# Side-chain swaps in an antibody Fv against an Alteromonadales acylphosphatase

The antibody covers a patch of acylphosphatase from Alteromonadales made up of a glycine- and tryptophan-bearing loop, the helix that follows it, a neighbouring loop and the end of the chain. All structures and binding effects described here come from computer prediction, not from experiment.

Target sequence: MKQLMVKVSGKVQGVWFRATTQRQARALGVTGYVRNLDDGSVEILAQGGDQPVQQLIDWAHQGSANAQVAEVLVSDYDGSDLYLDFEIDER

Starting Fv: VH: EVQLVESGGGLVQPGGSLRLSCAASGFTISKEPIHWVRQAPGKGLEWVASINLADGFIYYADSVKGRFTISADTSKNTAYLQMNSLRAEDTAVYYCARPDPSTPNYNPNFFAYWGQGTLVTVSS VL: DIQMTQSPSSLSASVGDRVTITCRASQSIGNDLAWYQQKPGKAPKLLIYSASSLYSGVPSRFSGSRSGTDFTLTISSLQPEDFATYYCQQGSDSPTPGTFGQGTKVEIK

Backbone model:
Amino acid sequence: MKQLMVKVSGKVQGVWFRATTQRQARALGVTGYVRNLDDGSVEILAQGGDQPVQQLIDWAHQGSANAQVAEVLVSDYDGSDLYLDFEIDER
Amino acid sequence: EVQLVESGGGLVQPGGSLRLSCAASGFTISKEPIHWVRQAPGKGLEWVASINLADGFIYYADSVKGRFTISADTSKNTAYLQMNSLRAEDTAVYYCARPDPSTPNYNPNFFAYWGQGTLVTVSS
Amino acid sequence: DIQMTQSPSSLSASVGDRVTITCRASQSIGNDLAWYQQKPGKAPKLLIYSASSLYSGVPSRFSGSRSGTDFTLTISSLQPEDFATYYCQQGSDSPTPGTFGQGTKVEIK
Repeated sequence: MKQLMVKVSGKVQGVWFRATTQRQARALGVTGYVRNLDDGSVEILAQGGDQPVQQLIDWAHQGSANAQVAEVLVSDYDGSDLYLDFEIDER
Repeated sequence: EVQLVESGGGLVQPGGSLRLSCAASGFTISKEPIHWVRQAPGKGLEWVASINLADGFIYYADSVKGRFTISADTSKNTAYLQMNSLRAEDTAVYYCARPDPSTPNYNPNFFAYWGQGTLVTVSS
Repeated sequence: DIQMTQSPSSLSASVGDRVTITCRASQSIGNDLAWYQQKPGKAPKLLIYSASSLYSGVPSRFSGSRSGTDFTLTISSLQPEDFATYYCQQGSDSPTPGTFGQGTKVEIK
């Protein structure tokens, strides 16, 4: 069970990045969330098997068709929330 | 030169149907989203629907979900809005619009190019 | 849906006046906001995109700014051709793109 936080920077807001991330995660069986951050980046919590989570991170370097991804930063998730699906978090 | 031309508007009774067309030239609709925006007489702008063929997403305003269907025919470079179960409150000028991908910090949801609009009147 | 609260609904001004129009988003949209001008019988024209960037061909008297979820369109010195209705529009891709404010009519005083 891998649980990673991913911060994606570049031109990644307003380009359907979050919706595309959700579709990719669901196809891979990865749970968690994706949300926009105030600094213009996107945050992903990815929970799942080692290979599916790595595949989602690999995809995030490319992003949606109109995204221009500059950087993908990965760190361990040290929280306790477990997700049953992959959600777009709009809070 | 980028152009969008709407057609298909007209008078229809409540409960009826119309299909609007948005013929595009000067760009390929498979690479850029197409949006429909309407404006009731004397009222403000209201977004209706969007199709993003590049990522495979379609979105609808709540006011039209289940009644309107957006689609595209890439061989004709044309987007469509099929409007079913029309109501008096659907009376509006309907515009299609798209972004300008040449702008810095491109956002596909900003409407740089607009057609001339086509009037839909729903009245008994 | 993201709601855009635009104010004022109308204003009266004279040629040469500084005009400001505000728009507030119901949630964070970053810089994903555009401003449009519309004259009667015409399609809208894009003025400002990405909160503060001037679209090609738009006069420099138009400017946009952001503070959090508050956005402002400024016309530094109103010209006769600027009497029109102005709309803000959020360009977020979730939950839905494209929501407009209700518009601000700028009229001759």

Numbering is sequential along each chain. Antibody residues are marked heavy or light, and unmarked residues belong to the target. At the start, heavy CDR-H2 lies against W16, the helix residues A19, T20 and R23, and the S64–A65 loop. Heavy CDR-H3 covers G14–W16 and N66, while light CDR-L3 reaches from G14–R18 to I88 and E90. Each mutant is built from, and compared with, the best design so far, called the reference.

## Mutant 1

Heavy D55Y with light S92L is expected to hurt binding. In the reference, heavy D55 rests on S64 and A65 and hydrogen-bonds to the A65 backbone, while light S92 hydrogen-bonds to R18. The mutant has no reliable pose. Both swaps put bulk where a small polar group sat, and either could be responsible.

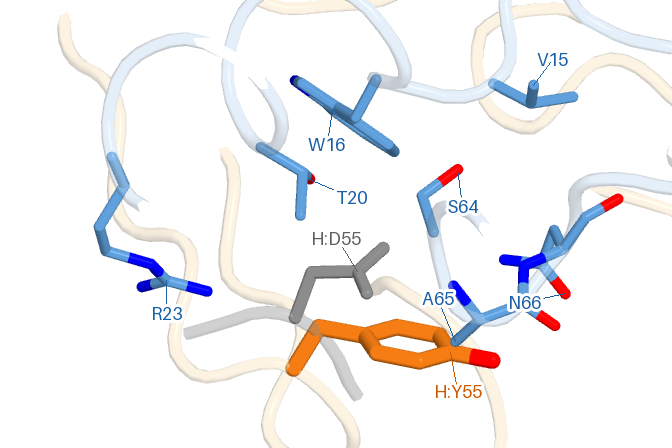
Heavy D55Y, laid onto the earlier pose near R23, S64 and A65, with the old side chain gray, the new one orange and target residues blue. Dashes in these pictures mark polar contacts in a single prediction; some don't hold up in repeat predictions, and the text doesn't count them.

## Mutant 2

Together, heavy Y106F and P108D are expected to help. In CDR-H3, heavy D108 keeps the proline's packing on G14, V15 and W16 and adds a backbone-to-backbone hydrogen bond with G14. Heavy F106 leaves N66 and only grazes G14. The backbones of heavy K31 and P101 gain bonds to N66 and K11, although heavy N109 and light D93 lose contact with W16. Replacing proline frees a backbone NH, which may help the loops pair, but the swaps are not separated. This mutant becomes the reference.

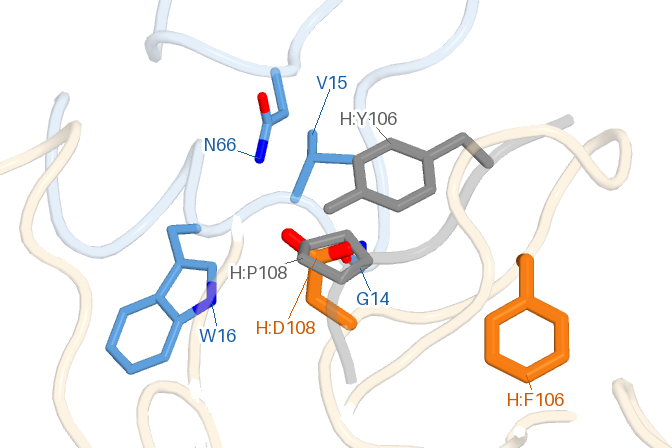
Heavy P108D and Y106F beside G14, V15, W16 and N66.

## Mutant 3

Pairing heavy D55E with light P95D is expected to hurt. The longer heavy E55 keeps the aspartate's contacts and adds a hydrogen bond to T20. Light position 95, however, gives up its packing on W16 and A19 and places a carboxylate near E90. Repulsion between the two acids is a plausible cost.

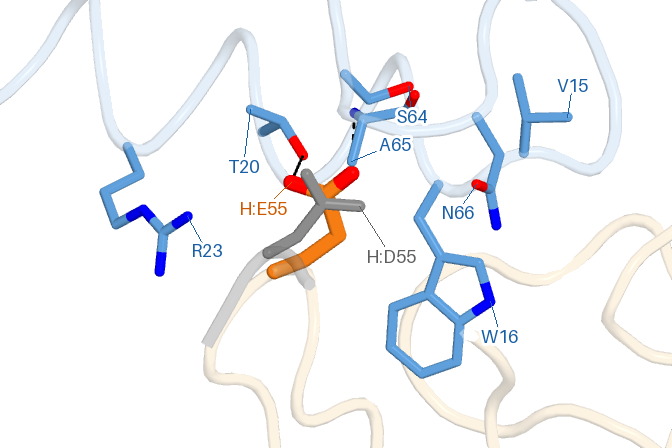
Heavy D55E among T20, R23, S64 and A65.

## Mutant 4

A large loss is predicted for heavy F57Y, heavy N109S and light S94L combined. Heavy F57 in the reference lies across W16, A19, T20 and R23, whereas the other two positions only brush the target. An added hydroxyl might crowd that site, but without a dependable pose the cause stays open.

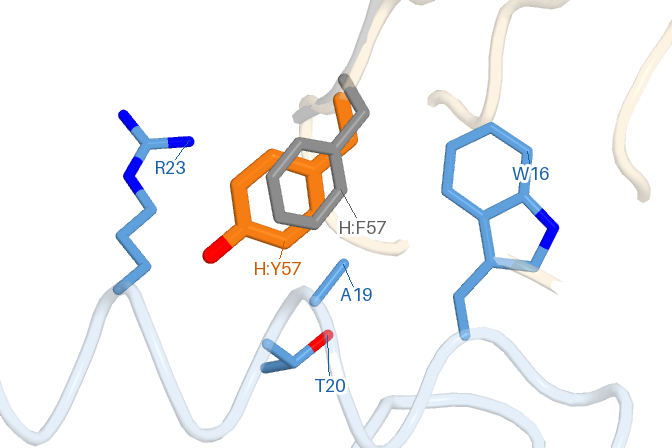
Heavy F57Y against W16, A19, T20 and R23.

## Mutant 5

Heavy K31F, heavy F57K and light S94R are expected to hurt severely. Again no convincing pose emerges. Lysine at heavy 57 removes the ring from the helix and could bring positive charge near R23. Light R94 could similarly approach R18, and heavy F31 alters a residue whose backbone bonds to N66. None can be singled out.

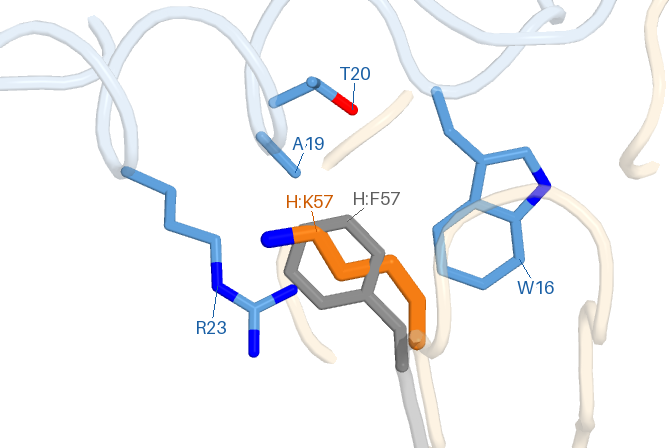
Heavy F57K near W16, A19, T20 and R23.

## Mutant 6

Two CDR-H2 swaps, heavy N52D and G56A, are expected to hurt. Heavy 52 still lies against W16, and the backbone of heavy 56 still bonds to R23. Elsewhere, three hydrogen bonds appear, while heavy P101 loses its bond to K11 and heavy D108 its packing on G14. These contacts do not explain the decline, though a charge beside the indole or a less flexible turn might.

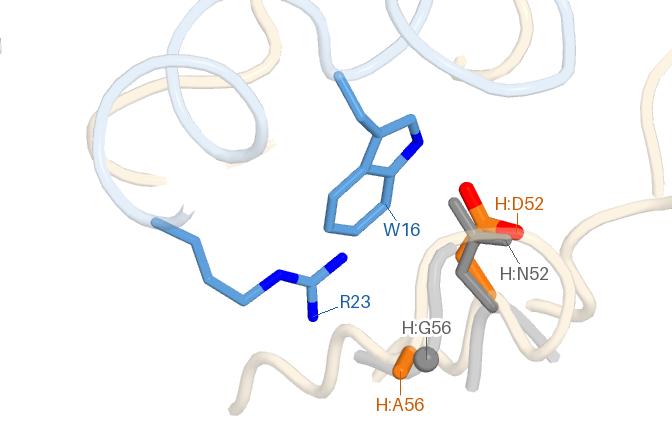
Heavy N52D and G56A with W16 and R23.

## Mutant 7

With heavy F106Y and light P95M, predicted binding is essentially unchanged. The restored tyrosine leans on K11, and the methionine gives up the proline's contacts with W16 and A19. Heavy D108 trades packing on G14 for a hydrogen bond to N66. Both positions appear to allow some variation, unless their effects cancel. The reference stays.

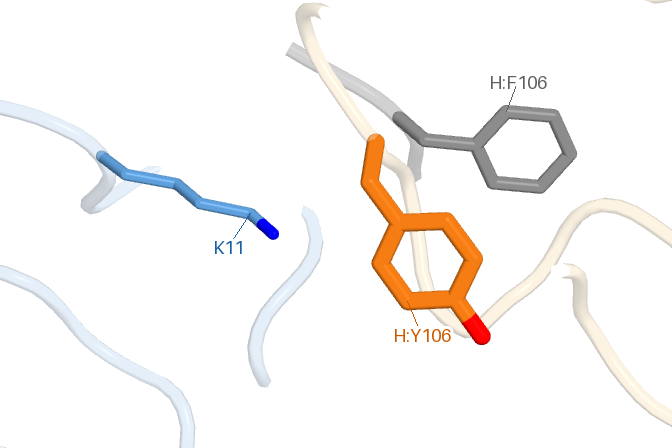
Heavy F106Y next to K11.

## Mutant 8

The combination of heavy Y59M, light S28N and light S94W is expected to help. Light W94 settles on I88, which the serine scarcely reached, and a broad indole suits that hydrophobic side chain. Light N28 in CDR-L1 gains contact with R91, and heavy M59 stays on W16. Light S92 also bonds to R18 again. Wider coverage of the target's C-terminal end may explain the gain, though no swap is isolated. All three carry forward.

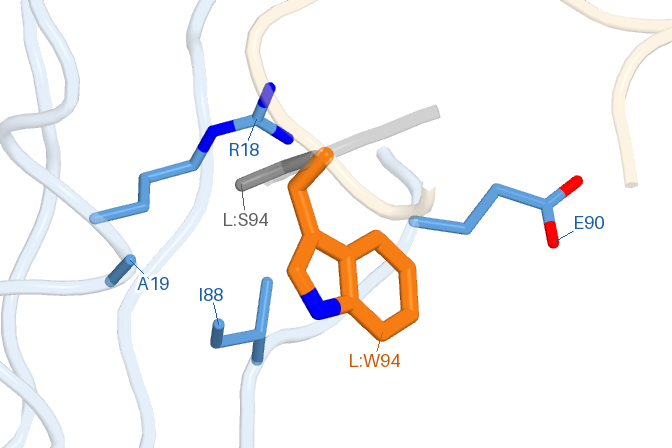
Light S94W near R18, A19, I88 and E90.

## Mutant 9

Light D32I plus light D93S is expected to hurt. Light D93 in the reference forms a salt bridge with R18, hydrogen-bonds to the V15 and W16 backbone, and sits against G14 and W16. Serine holds none of these contacts, and the pose shifts. Light D32 had only skimmed R91, so the missing carboxylate at light 93 is the likelier cause.

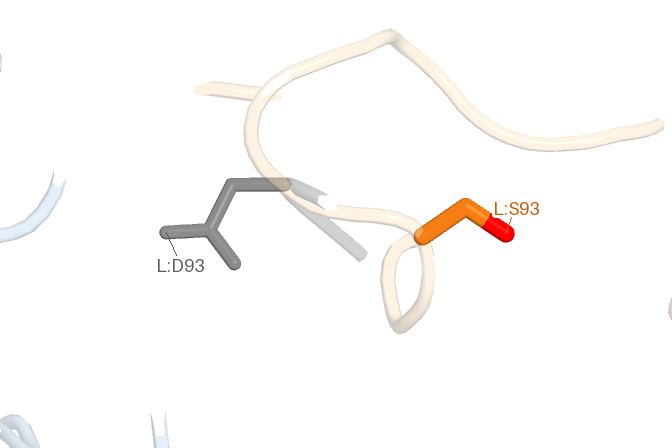
Light D93S, with the old binder laid onto the new pose and no target residue close enough to draw.

## Mutant 10

Heavy D55E together with light N28S is expected to hurt substantially. Light S28 leaves R91 and comes only marginally within reach of D38. Yet heavy E55 adds a salt bridge with R23 and a hydrogen bond to T20, and further bonds form to W16 and F17. The contacts do not account for so large a loss.

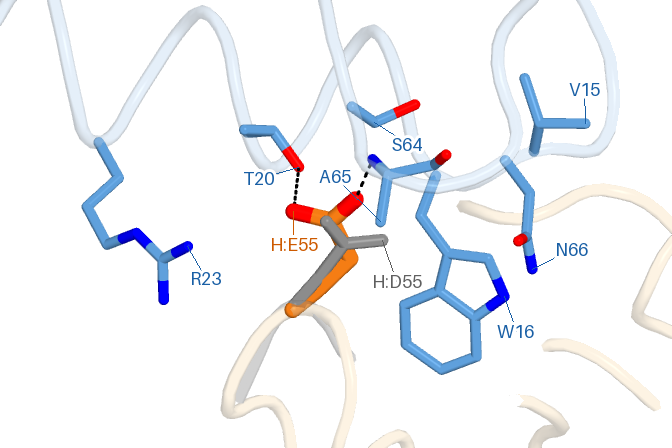
Heavy D55E between T20, R23 and the S64–N66 loop.

## Mutant 11

Combining heavy D55E with light G98I brings a steep predicted decline. Heavy E55 again pairs with R23, and light 98 has no lasting target contact as either residue. Heavy M59 leaves W16 and light S92 loses R18, although light Q27 reaches R91. A branched side chain in place of glycine could distort CDR-L3, but the glutamate is also suspect.

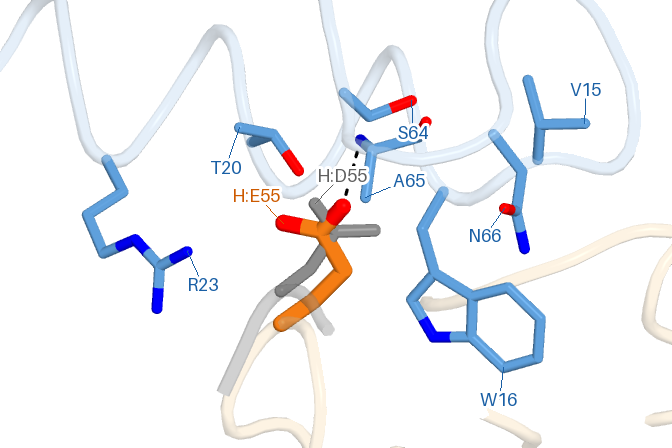
Heavy D55E alongside R23, S64 and A65.

## Mutant 12

On its own, heavy M59R is expected to help. Arginine lies against W16, as methionine did, and its flat, charged end could add a cation–π interaction with the indole. Nearby, heavy N109 gains a hydrogen bond to W16, and light D93 adds bonds to the G14 and F17 backbone. The gain belongs to this single swap, which enters the reference.

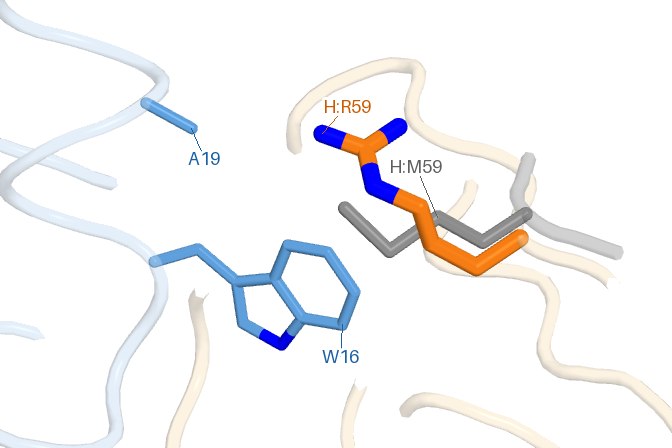
Heavy M59R beside W16 and A19.

## Mutant 13

Light P95D alone is expected to hurt greatly. Neither residue touches the target consistently here, but contacts weaken elsewhere: heavy F106 loses its backbone bond to K11, heavy D108 its packing on N66, and light D93 its bond to G14. Since methionine appeared tolerable in mutant 7, the added negative charge may matter more than the lost proline ring.

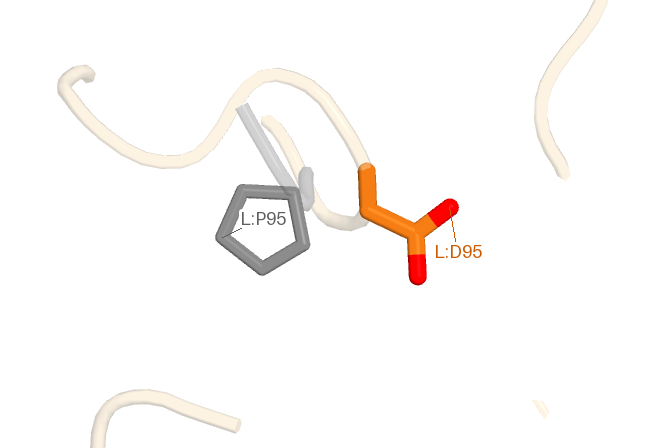
Light P95D, with no target residue near enough to be shown.

## Mutant 14

Heavy P101K with light P95D is also expected to hurt badly. The new CDR-H3 lysine just reaches N66, and light D95 finds no stable partner. Light D93 loses its bond to G14 and now sits near the like charge of E90, while light S92 loses R18. Light P95D could account for the decline by itself, so the lysine's effect is unclear.

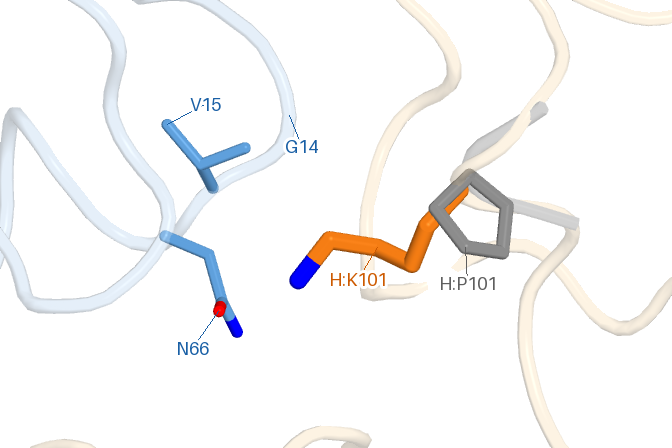
Heavy P101K near G14, V15 and N66, with the old binder laid onto the new pose.

## Mutant 15

For heavy R59Y, heavy P101K and light P95D, the prediction is a major loss. Heavy Y59 remains on W16, and heavy K101 now hydrogen-bonds to N66. However, the backbone bonds from heavy K31 to N66 and from heavy F106 to K11 disappear, and light D93 again approaches E90. The heavy-chain swaps do not appear to offset light P95D.

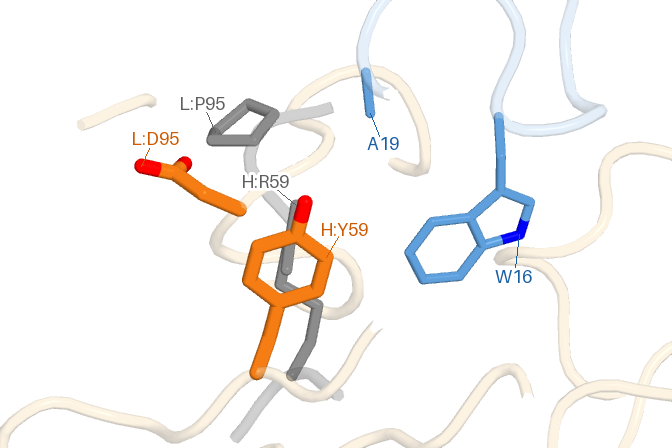
Heavy R59Y and light P95D, shown with W16 and A19.

## Mutant 16

Heavy D55E and light W94G are expected to hurt markedly. Heavy E55 reproduces the aspartate's contacts, but glycine at light 94 abandons the tryptophan's packing on I88 and E90. Heavy K31 and D108 also lose contacts with N66. Uncovering I88 is a plausible cause, although the glutamate may contribute.

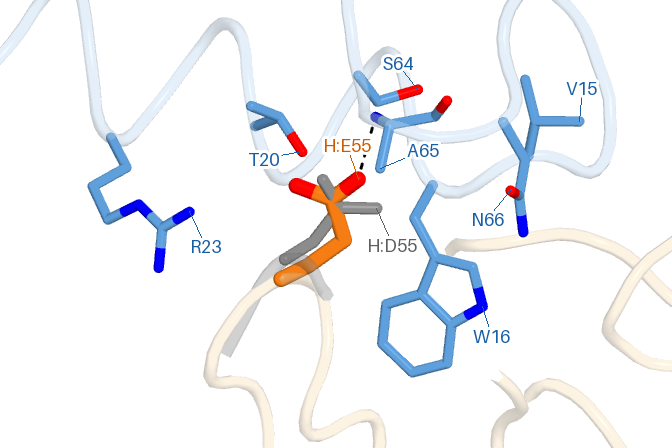
Heavy D55E facing R23, S64, A65 and N66.

## Final design

The best design overall is mutant 12, which carries heavy Y59R, Y106F and P108D with light S28N and S94W. It is predicted to bind far better than the starting Fv, and its modelled interface is confident.

Final Fv: VH: EVQLVESGGGLVQPGGSLRLSCAASGFTISKEPIHWVRQAPGKGLEWVASINLADGFIRYADSVKGRFTISADTSKNTAYLQMNSLRAEDTAVYYCARPDPSTPNFNDNFFAYWGQGTLVTVSS VL: DIQMTQSPSSLSASVGDRVTITCRASQNIGNDLAWYQQKPGKAPKLLIYSASSLYSGVPSRFSGSRSGTDFTLTISSLQPEDFATYYCQQGSDWPTPGTFGQGTKVEIK

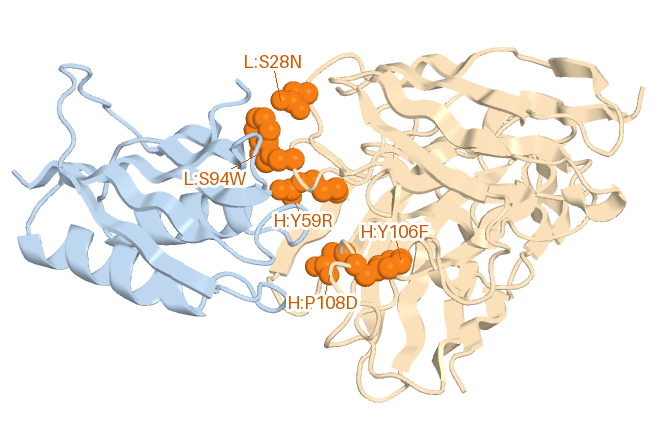
The final complex, with the target pale blue, the binder pale orange and side chains that differ from the start as orange spheres.

## What the target wants from a binder

The predictions favor surrounding W16, here with heavy N52, F57, R59, D108 and N109 and light D93 and P97. Arginine at heavy 59 is the only swap shown to improve predicted binding by itself. The G14–F17 backbone and R18 suit a carboxylate at light 93, supported by a small polar residue at light 92. Aspartate at heavy 108 bonds to G14 through its backbone and also to N66.

At the edges, the predictions favor phenylalanine at heavy 57 on the helix, a short acid at heavy 55 beside S64 and A65, and a large aromatic at light 94 over I88. Asparagine at light 28 bonds to D38 in the final model. These preferences rest on combined swaps and are less certain.

The clearest thing to avoid is aspartate at light 95, near E90. Replacing heavy F57 or light D93, or lengthening heavy D55, also accompanies a predicted loss each time, though never as a lone swap. Extra contacts are not enough, as every mutant with heavy D55E falls behind, even when it gains a salt bridge.